# Side-chain changes in a minibinder for a bacterial cyclophilin-like protein

The target is a bacterial cyclophilin-like domain-containing protein.

Target sequence: MRKLAILMASILLVLSGCTAQKSISTEPQTTSSQTESVIPVEPSDEKTQKAEDTMRLLIGETEVPVTWENNVSVEALKELSPVTIQMSMYGGFEQVGPIGQSIVRNDVQTETSYGDIVLYSGNQIVIFYGSNSWAYTRLGHVDLSQQEMREMLGSGDVAITLE

Starting minibinder sequence: SIFRKYEKGLSESNARMLRSFQRLIEDFFRNGGEGAEEQLEIFASNFEKHKREASPEDLEQMKRIIRMILADLYEEYIAQ

A model of the two together, with the target as the first chain:
């Protein structure tokens, strides 16, 4: 509740900030929160996996069957692997976690269902064990039952690994 | 949802701006406020671009819509 009020006040300041204060240096309160290195880190010679071209998903330590989409967002995600992402339960229907950087997206209004894997806001991966409707970029689908998805994702925050 | 009331009849520019605002709000609720500062910075950057590129009419319409959505959020989540 208090965080929401702070956010709402900040939004109002954005709407009217163009006239009042020029660059403030009064409170350099982490404008650059954490220069969060969106890092084009190893463009080295990582020629993508030329053999299988299939990215694996582990939820905790358990590999799950996934059908990946054929799009540039999935390609960008593969370039980040291997990566481990700390997820959090949200709303009783999904786990969501930061990828650690922004990747290419093509958001489309999407009605999701259990098993769906989507990119949210260019910088977060979401895995559903329920549903909602919002603008997402589809990444793939975990080919398990709804009950299996609820059992894996509905009992506490998990870590996932893409490799 | 709150956003659905305002989605019709918008210019393309305002529709993109509303989507940027919706993501900020949806992300806040999805993540319990985690990462809200980064998303706020993205929204602020998009709004500054909108101020430069949108017509005066579109800009004022978008400000009005955002304020109405904030009022709806206040009534739903704070005034309770």
């Amino acid at each position: 509740m208090r965080k929401l009020a702070i956010l709402m006040a900040s939004i109002l300041l954005v709407l009217s900030g163009c006239t009042a204060q020029k660059s403030i240096s009064t409170e350099p309160q982490t404008t650059s929160s954490q220069t969060e290195s969106v890092i084009p880190v190893e463009p080295s010679d990582e020629k993508t996996q030329k053999a299988e071209d299939t990215m694996r998903l582990l939820i905790g330590e358990t590999e799950v069957p996934v059908t990946w989409e054929n799009n540039v967002s999935v390609e960008a995600l593969k370039e980040l692997s291997p990566v481990t992402i700390q997820m959090s339960m949200y709303g009783g229907f999904e786990q969501v976690g930061p990828i650690g950087q922004s990747i290419v997206r093509n958001d489309v209004q999407t009605e999701t269902s259990y098993g769906d894997i989507v990119l949210y806001s260019g910088n977060q991966i979401v895995i559903f064990y329920g549903s909602n409707s919002w603008a997402y970029t589809r990444l793939g689908h975990v080919d398990l039952s709804q009950q299996e998805m609820r059992e894996m994702l509905g009992s506490g925050d998990v870590a996932i690994t893409l490799e | 949802s709150i956003f659905r009331k305002y989605e019709k009849g918008l210019s393309e520019s305002n529709a993109r701006m509303l989507r940027s605002f919706q993501r900020l709000i949806e992300d806040f609720f999805r993540n319990g406020g985690e990462g809200a500062e980064e998303q706020l910075e993205i929204f602020a950057s998009n709004f500054e671009k909108h101020k430069r590129e949108a017509s005066p009419e579109d800009l004022e319409q978008m400000k009005r819509i955002i304020r109405m959505i904030l009022a709806d959020l206040y009534e739903e989540y704070i005034a309770q």

All structures and binding effects described here are predicted by computation, and none has been measured.

1. D27→L, in the binder's helix 2, scores below the starting design. The aspartate has no consistent contact with the target, and the leucine variant cannot be placed reliably. Replacing a charge with a hydrophobic group may be unfavorable here, but the contacts do not explain the result.

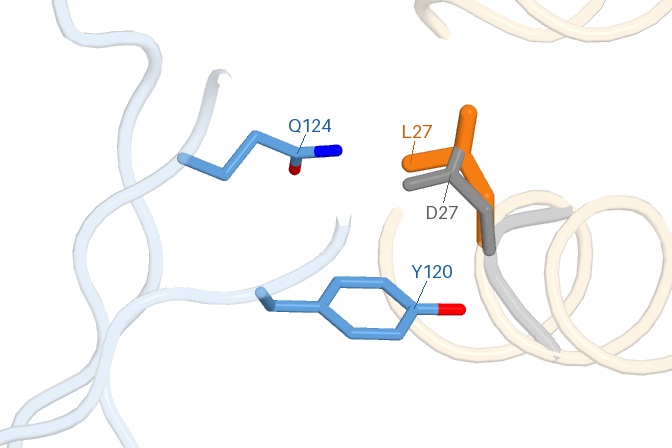
D27→L laid onto the earlier pose near target Y120 and Q124, with the old side chain gray, the new one orange and target residues blue. The close-ups each come from a single predicted structure, whose polar contacts are dashed; the text counts only contacts that most of the models share.

2. With N31→F, also in helix 2, the design scores about level with the start, which is retained. Neither side chain engages the target steadily. The binder repositions, its E26 hydrogen-bonding to target Y90 and its I42 meeting target W134, but the added ring finds no partner.

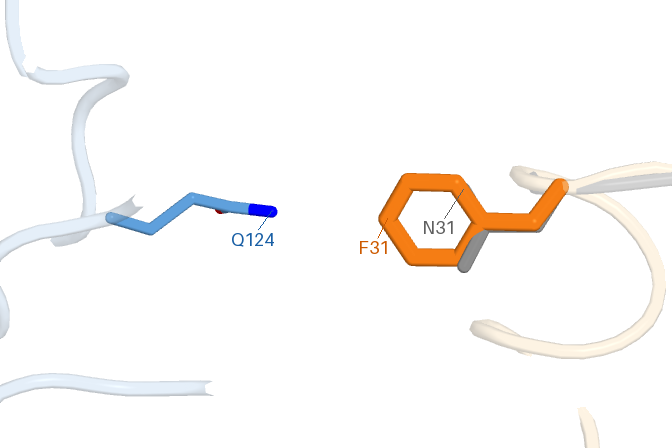
N31→F near target Q124, with the old binder laid onto the new pose.

3. R23→F leaves the score essentially unchanged and is not kept. This helix 2 arginine only grazes target Y120 and W134. In an altered pose, phenylalanine lies against both rings, and its backbone hydrogen-bonds to Y120. Closer aromatic contact is evidently not enough by itself.

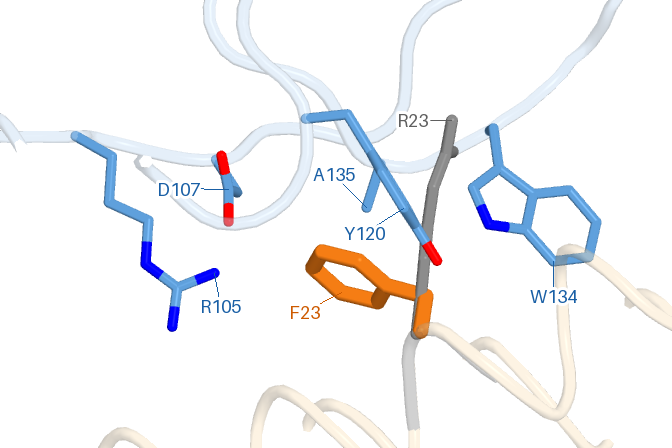
R23→F among target R105, D107, Y120, W134 and A135, with the old binder laid onto the new pose.

4. E26→I, in helix 2, also ties with the start and is set aside. Glutamate brushes target Y120 and W134, whereas isoleucine rests against target Y90 as the binder moves. Binder R19, D27 and I42 gain contacts with target F93, Y120 and W134, respectively, without any net benefit.

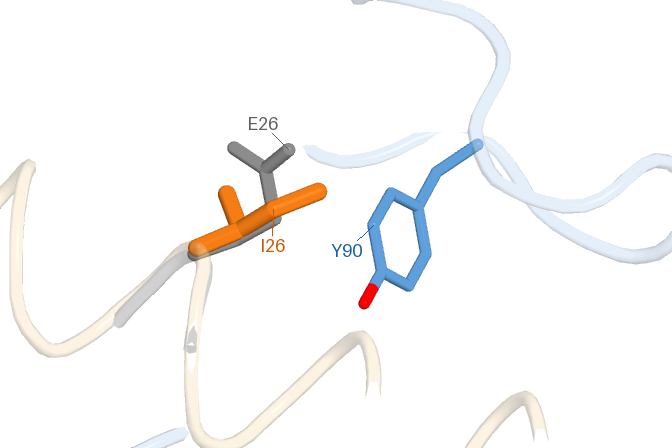
E26→I beside target Y90, with the old binder laid onto the new pose.

5. R23→Y scores far above the start and becomes the best design so far. In place of arginine's glancing contacts, tyrosine nestles against target Y120, W134 and Y136 and hydrogen-bonds to Y136. The binder resettles, with its R30 hydrogen-bonding to target S121 and its Q39 and I42 lying against W134. Since phenylalanine brought no gain, the hydroxyl probably makes the difference by anchoring the ring in this aromatic cluster.

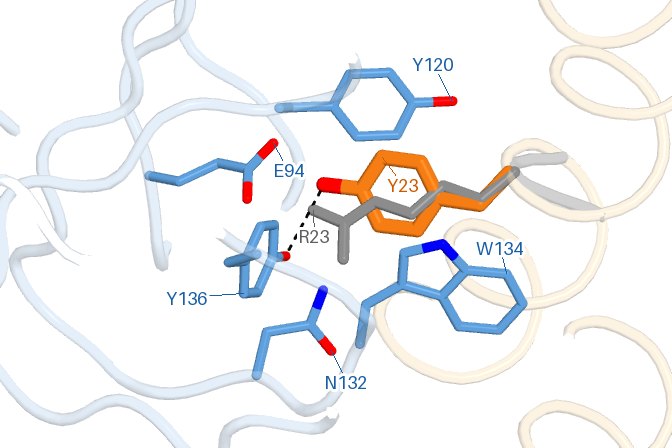
R23→Y among target E94, Y120, N132, W134 and Y136, with the old binder laid onto the new pose.

6. E7→R, in helix 1, scores below the best design so far, which carries Y23. Both side chains touch target Y90, but the variant loses the hydrogen bond between Y90 and the backbone of binder A15. Reversing the charge may disturb how this end of the binder sits.

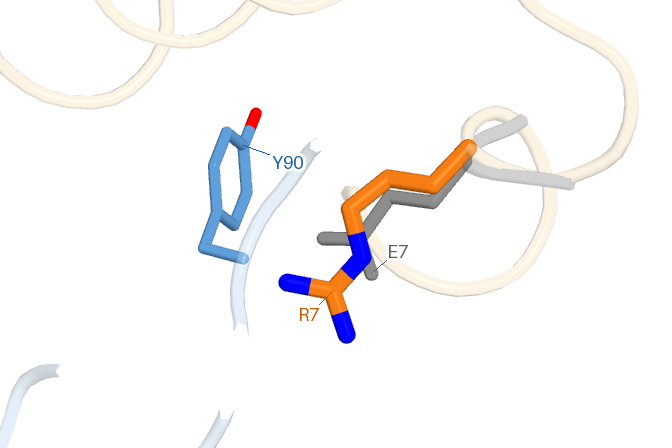
E7→R beside target Y90.

7. The helix 2 change L24→V scores far below the Y23 design. Leucine bridges L7 and I11 of the target's N-terminal helix and W134 on a target strand. Valine keeps L7 and W134 but loses I11. Its shorter, β-branched side chain probably underfills this hydrophobic junction, and is generally less favorable in a helix.

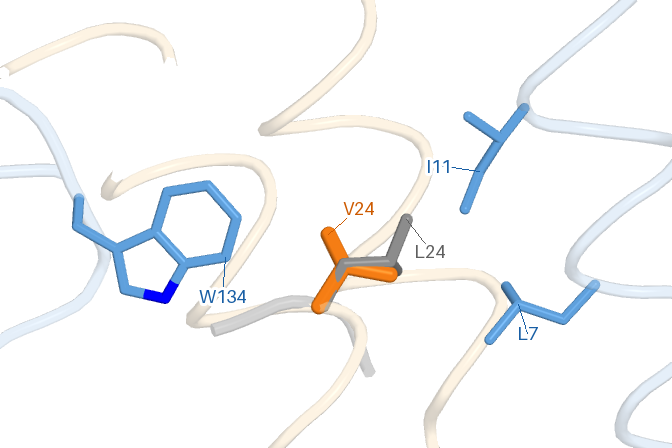
L24→V among target L7, I11 and W134.

8. A15→G, also in helix 2, scores below the best design so far. The backbone hydrogen bond to target Y90 survives, but the contact with target G91 disappears along with alanine's methyl group. That lost fit, or glycine's tendency to loosen a helix, could account for the decline.

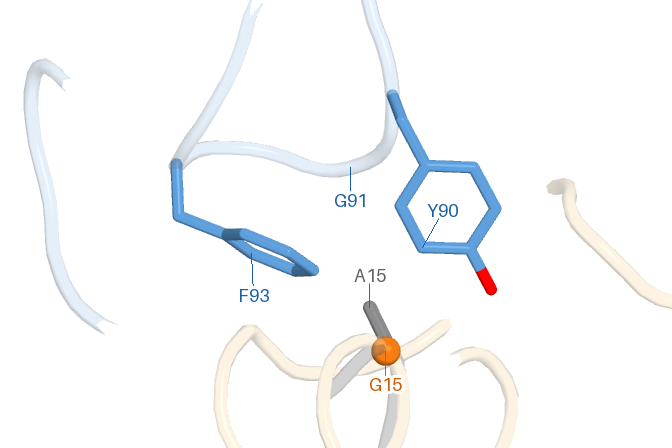
A15→G near target Y90, G91 and F93.

9. For L24→M, the score falls far below that of the Y23 design. Of leucine's target partners L7, I11 and W134, methionine retains only I11. Binder R19 also loses its salt bridge to target E94, while binder Y23 and I42 lose contact with target Y136 and Q109. Together with the valine result, this suggests that the site needs leucine's shape as well as its hydrophobicity.

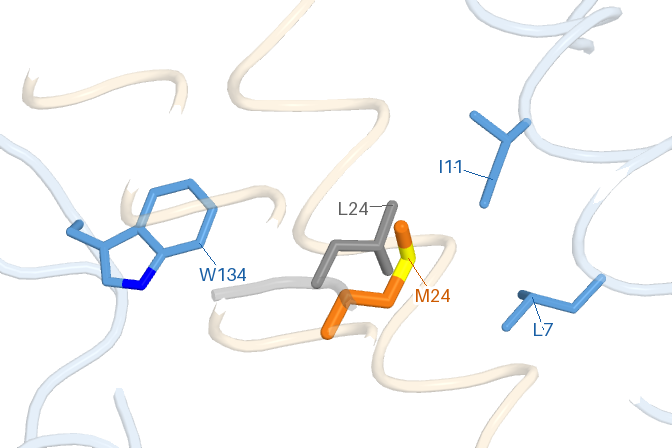
L24→M among target L7, I11 and W134.

10. E26→W scores far below the best design so far. In the Y23 design, the glutamate hydrogen-bonds to target Y120; tryptophan instead spreads across Y90, V96 and Y120. Binder Q22 and Y23 gain contacts around Y90, but binder A15 and R19 lose theirs with it, and binder R16 leaves target F93. Isoleucine was tolerated in the starting design, so the cost may come from tryptophan's bulk or from removing a bond that the start lacked.

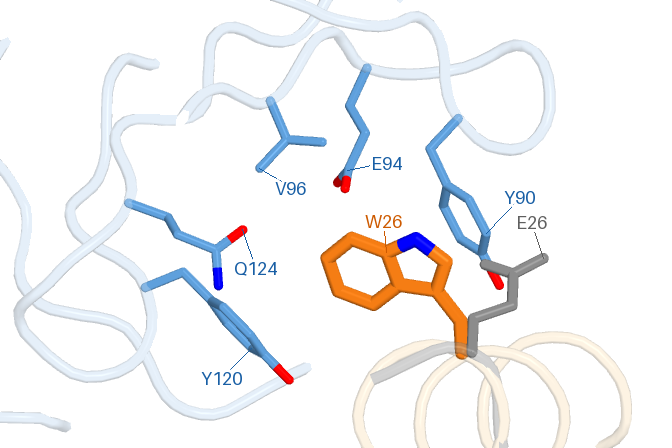
E26→W among target Y90, E94, V96, Y120 and Q124, with the old binder laid onto the new pose.

11. I42→Y, in helix 3, takes the score far below the Y23 design's. Isoleucine sits against target Q109 and W134. Tyrosine instead contacts target Y90, G91 and G92 and hydrogen-bonds to the G92 backbone, while binder L40 gains target L7. The switch of partners suggests that the larger ring does not fit the original site.

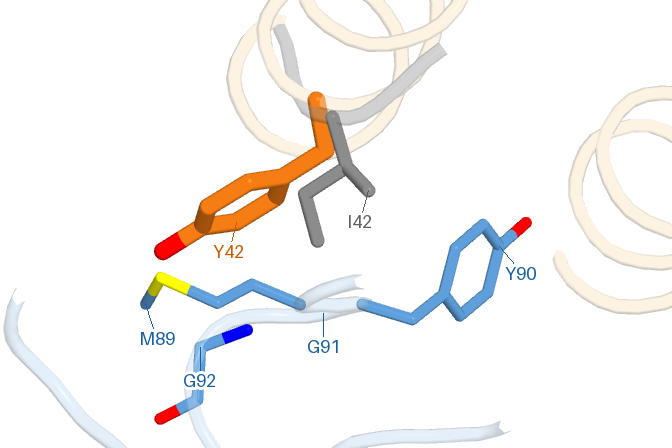
I42→Y beside target M89, Y90, G91 and G92, with the old binder laid onto the new pose.

12. The Q22→I variant scores far below the best design so far. This helix 2 glutamine only skims target Y90, and isoleucine makes fuller contact with it. However, hydrogen bonds from binder A15 to Y90 and from binder R30 to target S121 disappear, as does binder F43's contact with target W134. The local gain seems to unsettle the wider interface.

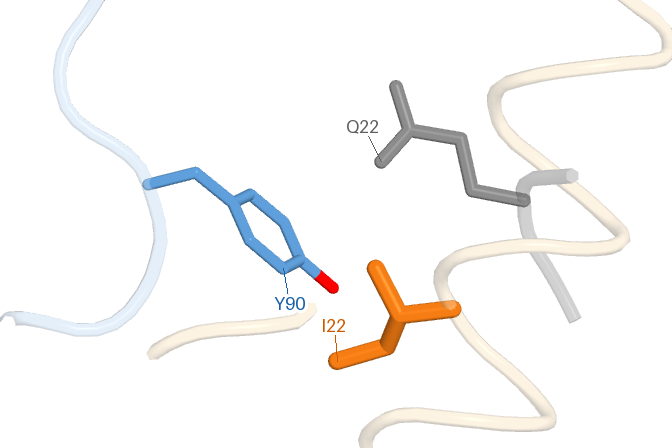
Q22→I beside target Y90.

13. Q39→Y, in helix 3, also scores far below the Y23 design. Glutamine both lies against target W134 and hydrogen-bonds to it, whereas tyrosine meets target L7 in a rearranged complex. Binder E7 now reaches W134 and binder E12 bonds to target Y120 and S121, while binder A15, R16 and R19 lose contacts at target Y90 and F93. The slim amide apparently helps set the binder's orientation.

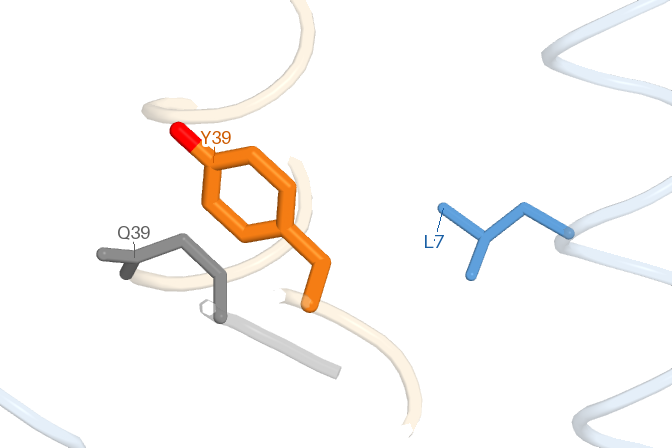
Q39→Y beside target L7, with the old binder laid onto the new pose.

14. With N46→L, the design scores far below the best so far. This helix 3 asparagine hydrogen-bonds to the backbone of target S133; leucine, similar in size but nonpolar, makes no lasting target contact. Binder L40 gains target L7, but binder A15, R16 and R19 lose interactions with target Y90, F93 and E94, respectively. The amide probably serves as an anchor.

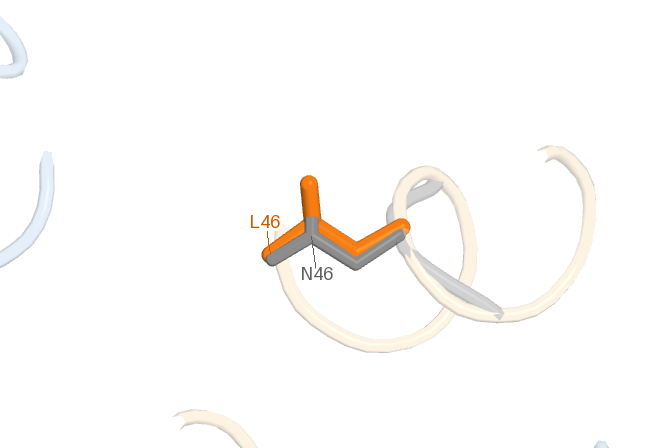
N46→L with the old binder laid onto the new pose and no target residue near enough to draw.

15. S20→N, in helix 2, scores above the Y23 design, and the S20→N/R23→Y combination becomes the best design so far. Serine simply rests against target W134. Asparagine keeps that contact and adds hydrogen bonds to target N132 and the S133 backbone, as its longer amide side chain can both donate and accept. These bonds appear to outweigh the loss of contacts between binder L24 and target L7, and binder F43 and target I11.

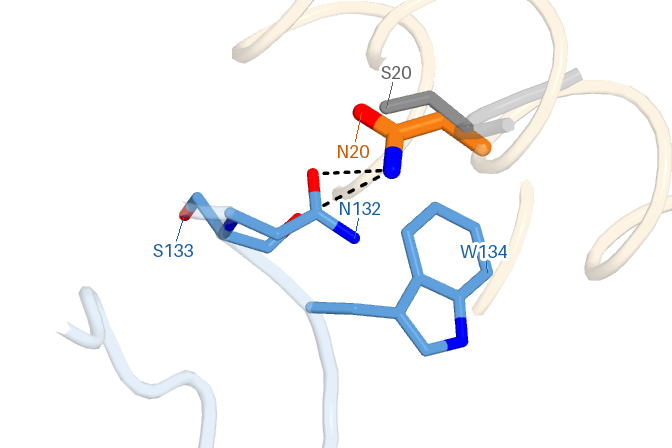
S20→N beside target N132, S133 and W134.

16. R19→W scores far below the N20/Y23 design. This helix 2 arginine lies along target Y90 and F93 and forms a salt bridge with E94. Tryptophan keeps the ring contacts and the backbone bond to Y90 and reaches V96, but offers E94 only a neutral hydrogen bond. Binder R16 and Q22 gain hydrogen bonds, while binder A15 and G32 lose theirs to target Y90 and K3. The broader contact probably cannot replace the charge pairing.

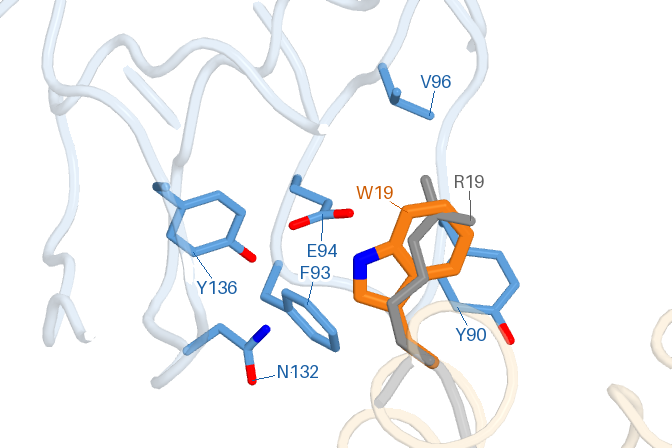
R19→W among target Y90, F93, E94, V96, N132 and Y136.

17. Y23→I drops the score far below that of the best design so far. Isoleucine still touches target Y120 and W134 but neither contacts nor hydrogen-bonds to Y136. Binder A15, R16 and R30 also lose interactions with target Y90, N132 and S121, respectively. Like arginine and phenylalanine, isoleucine fails to engage Y136, supporting the inference that tyrosine's reach and hydroxyl matter.

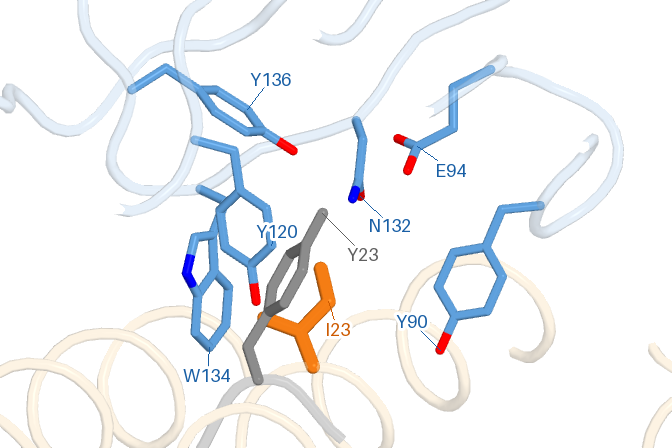
Y23→I among target Y90, E94, Y120, N132, W134 and Y136.

18. F47→L, in helix 3, scores on a par with the N20/Y23 design and is not carried forward. Both side chains cover target V14 and L15, although binder F43 loses contact with V14 in the variant. This patch seems to accept an aliphatic side chain as readily as a ring.

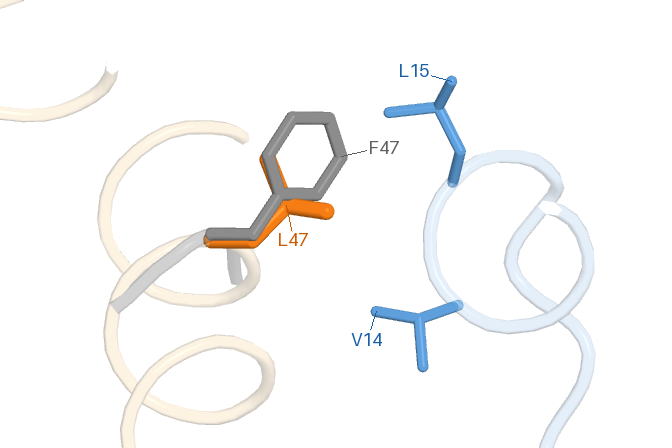
F47→L beside target V14 and L15.

The best design overall is S20→N/R23→Y. It scores far above the start, and its interface is predicted with confidence.

Final minibinder sequence: SIFRKYEKGLSESNARMLRNFQYLIEDFFRNGGEGAEEQLEIFASNFEKHKREASPEDLEQMKRIIRMILADLYEEYIAQ

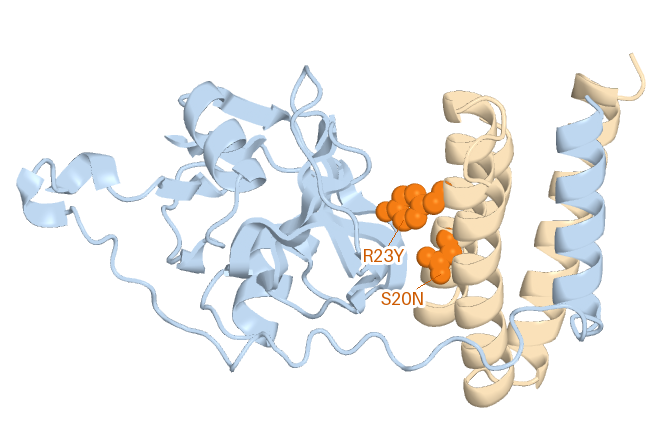
The final complex, with the target pale blue, the binder pale orange and the changed side chains N20 and Y23 as orange spheres.

The predictions favor a binder that covers the target's hydrophobic N-terminal helix while making specific polar contacts around its aromatic residues. Binder F21, L24, F28, F29, L40, F43, A44, F47, I66, L70, Y77 and I78 supply the nonpolar surface for the helix, from target L4 to L15. Most of these were not varied. Position 24, which also touches target W134, favors leucine over valine or methionine, whereas position 47 accepts phenylalanine or leucine.

Around target Y120, W134 and Y136, the preferred binder residues are tyrosine at 23, isoleucine at 42, and amides at 20, 39 and 46 that hydrogen-bond to the target's N132–W134 stretch. Near target Y90–E94, the predictions favor glutamate at binder position 7, alanine at 15, arginine at 19 and glutamine at 22.

They disfavor large aromatic replacements at binder positions 19, 26, 39 and 42, and the nonpolar replacements tried at 22, 27 and 46. Extra hydrophobic contact alone brings no predicted gain in these variants. The changes that improve predicted binding keep a residue's existing neighbors and add well-placed hydrogen bonds.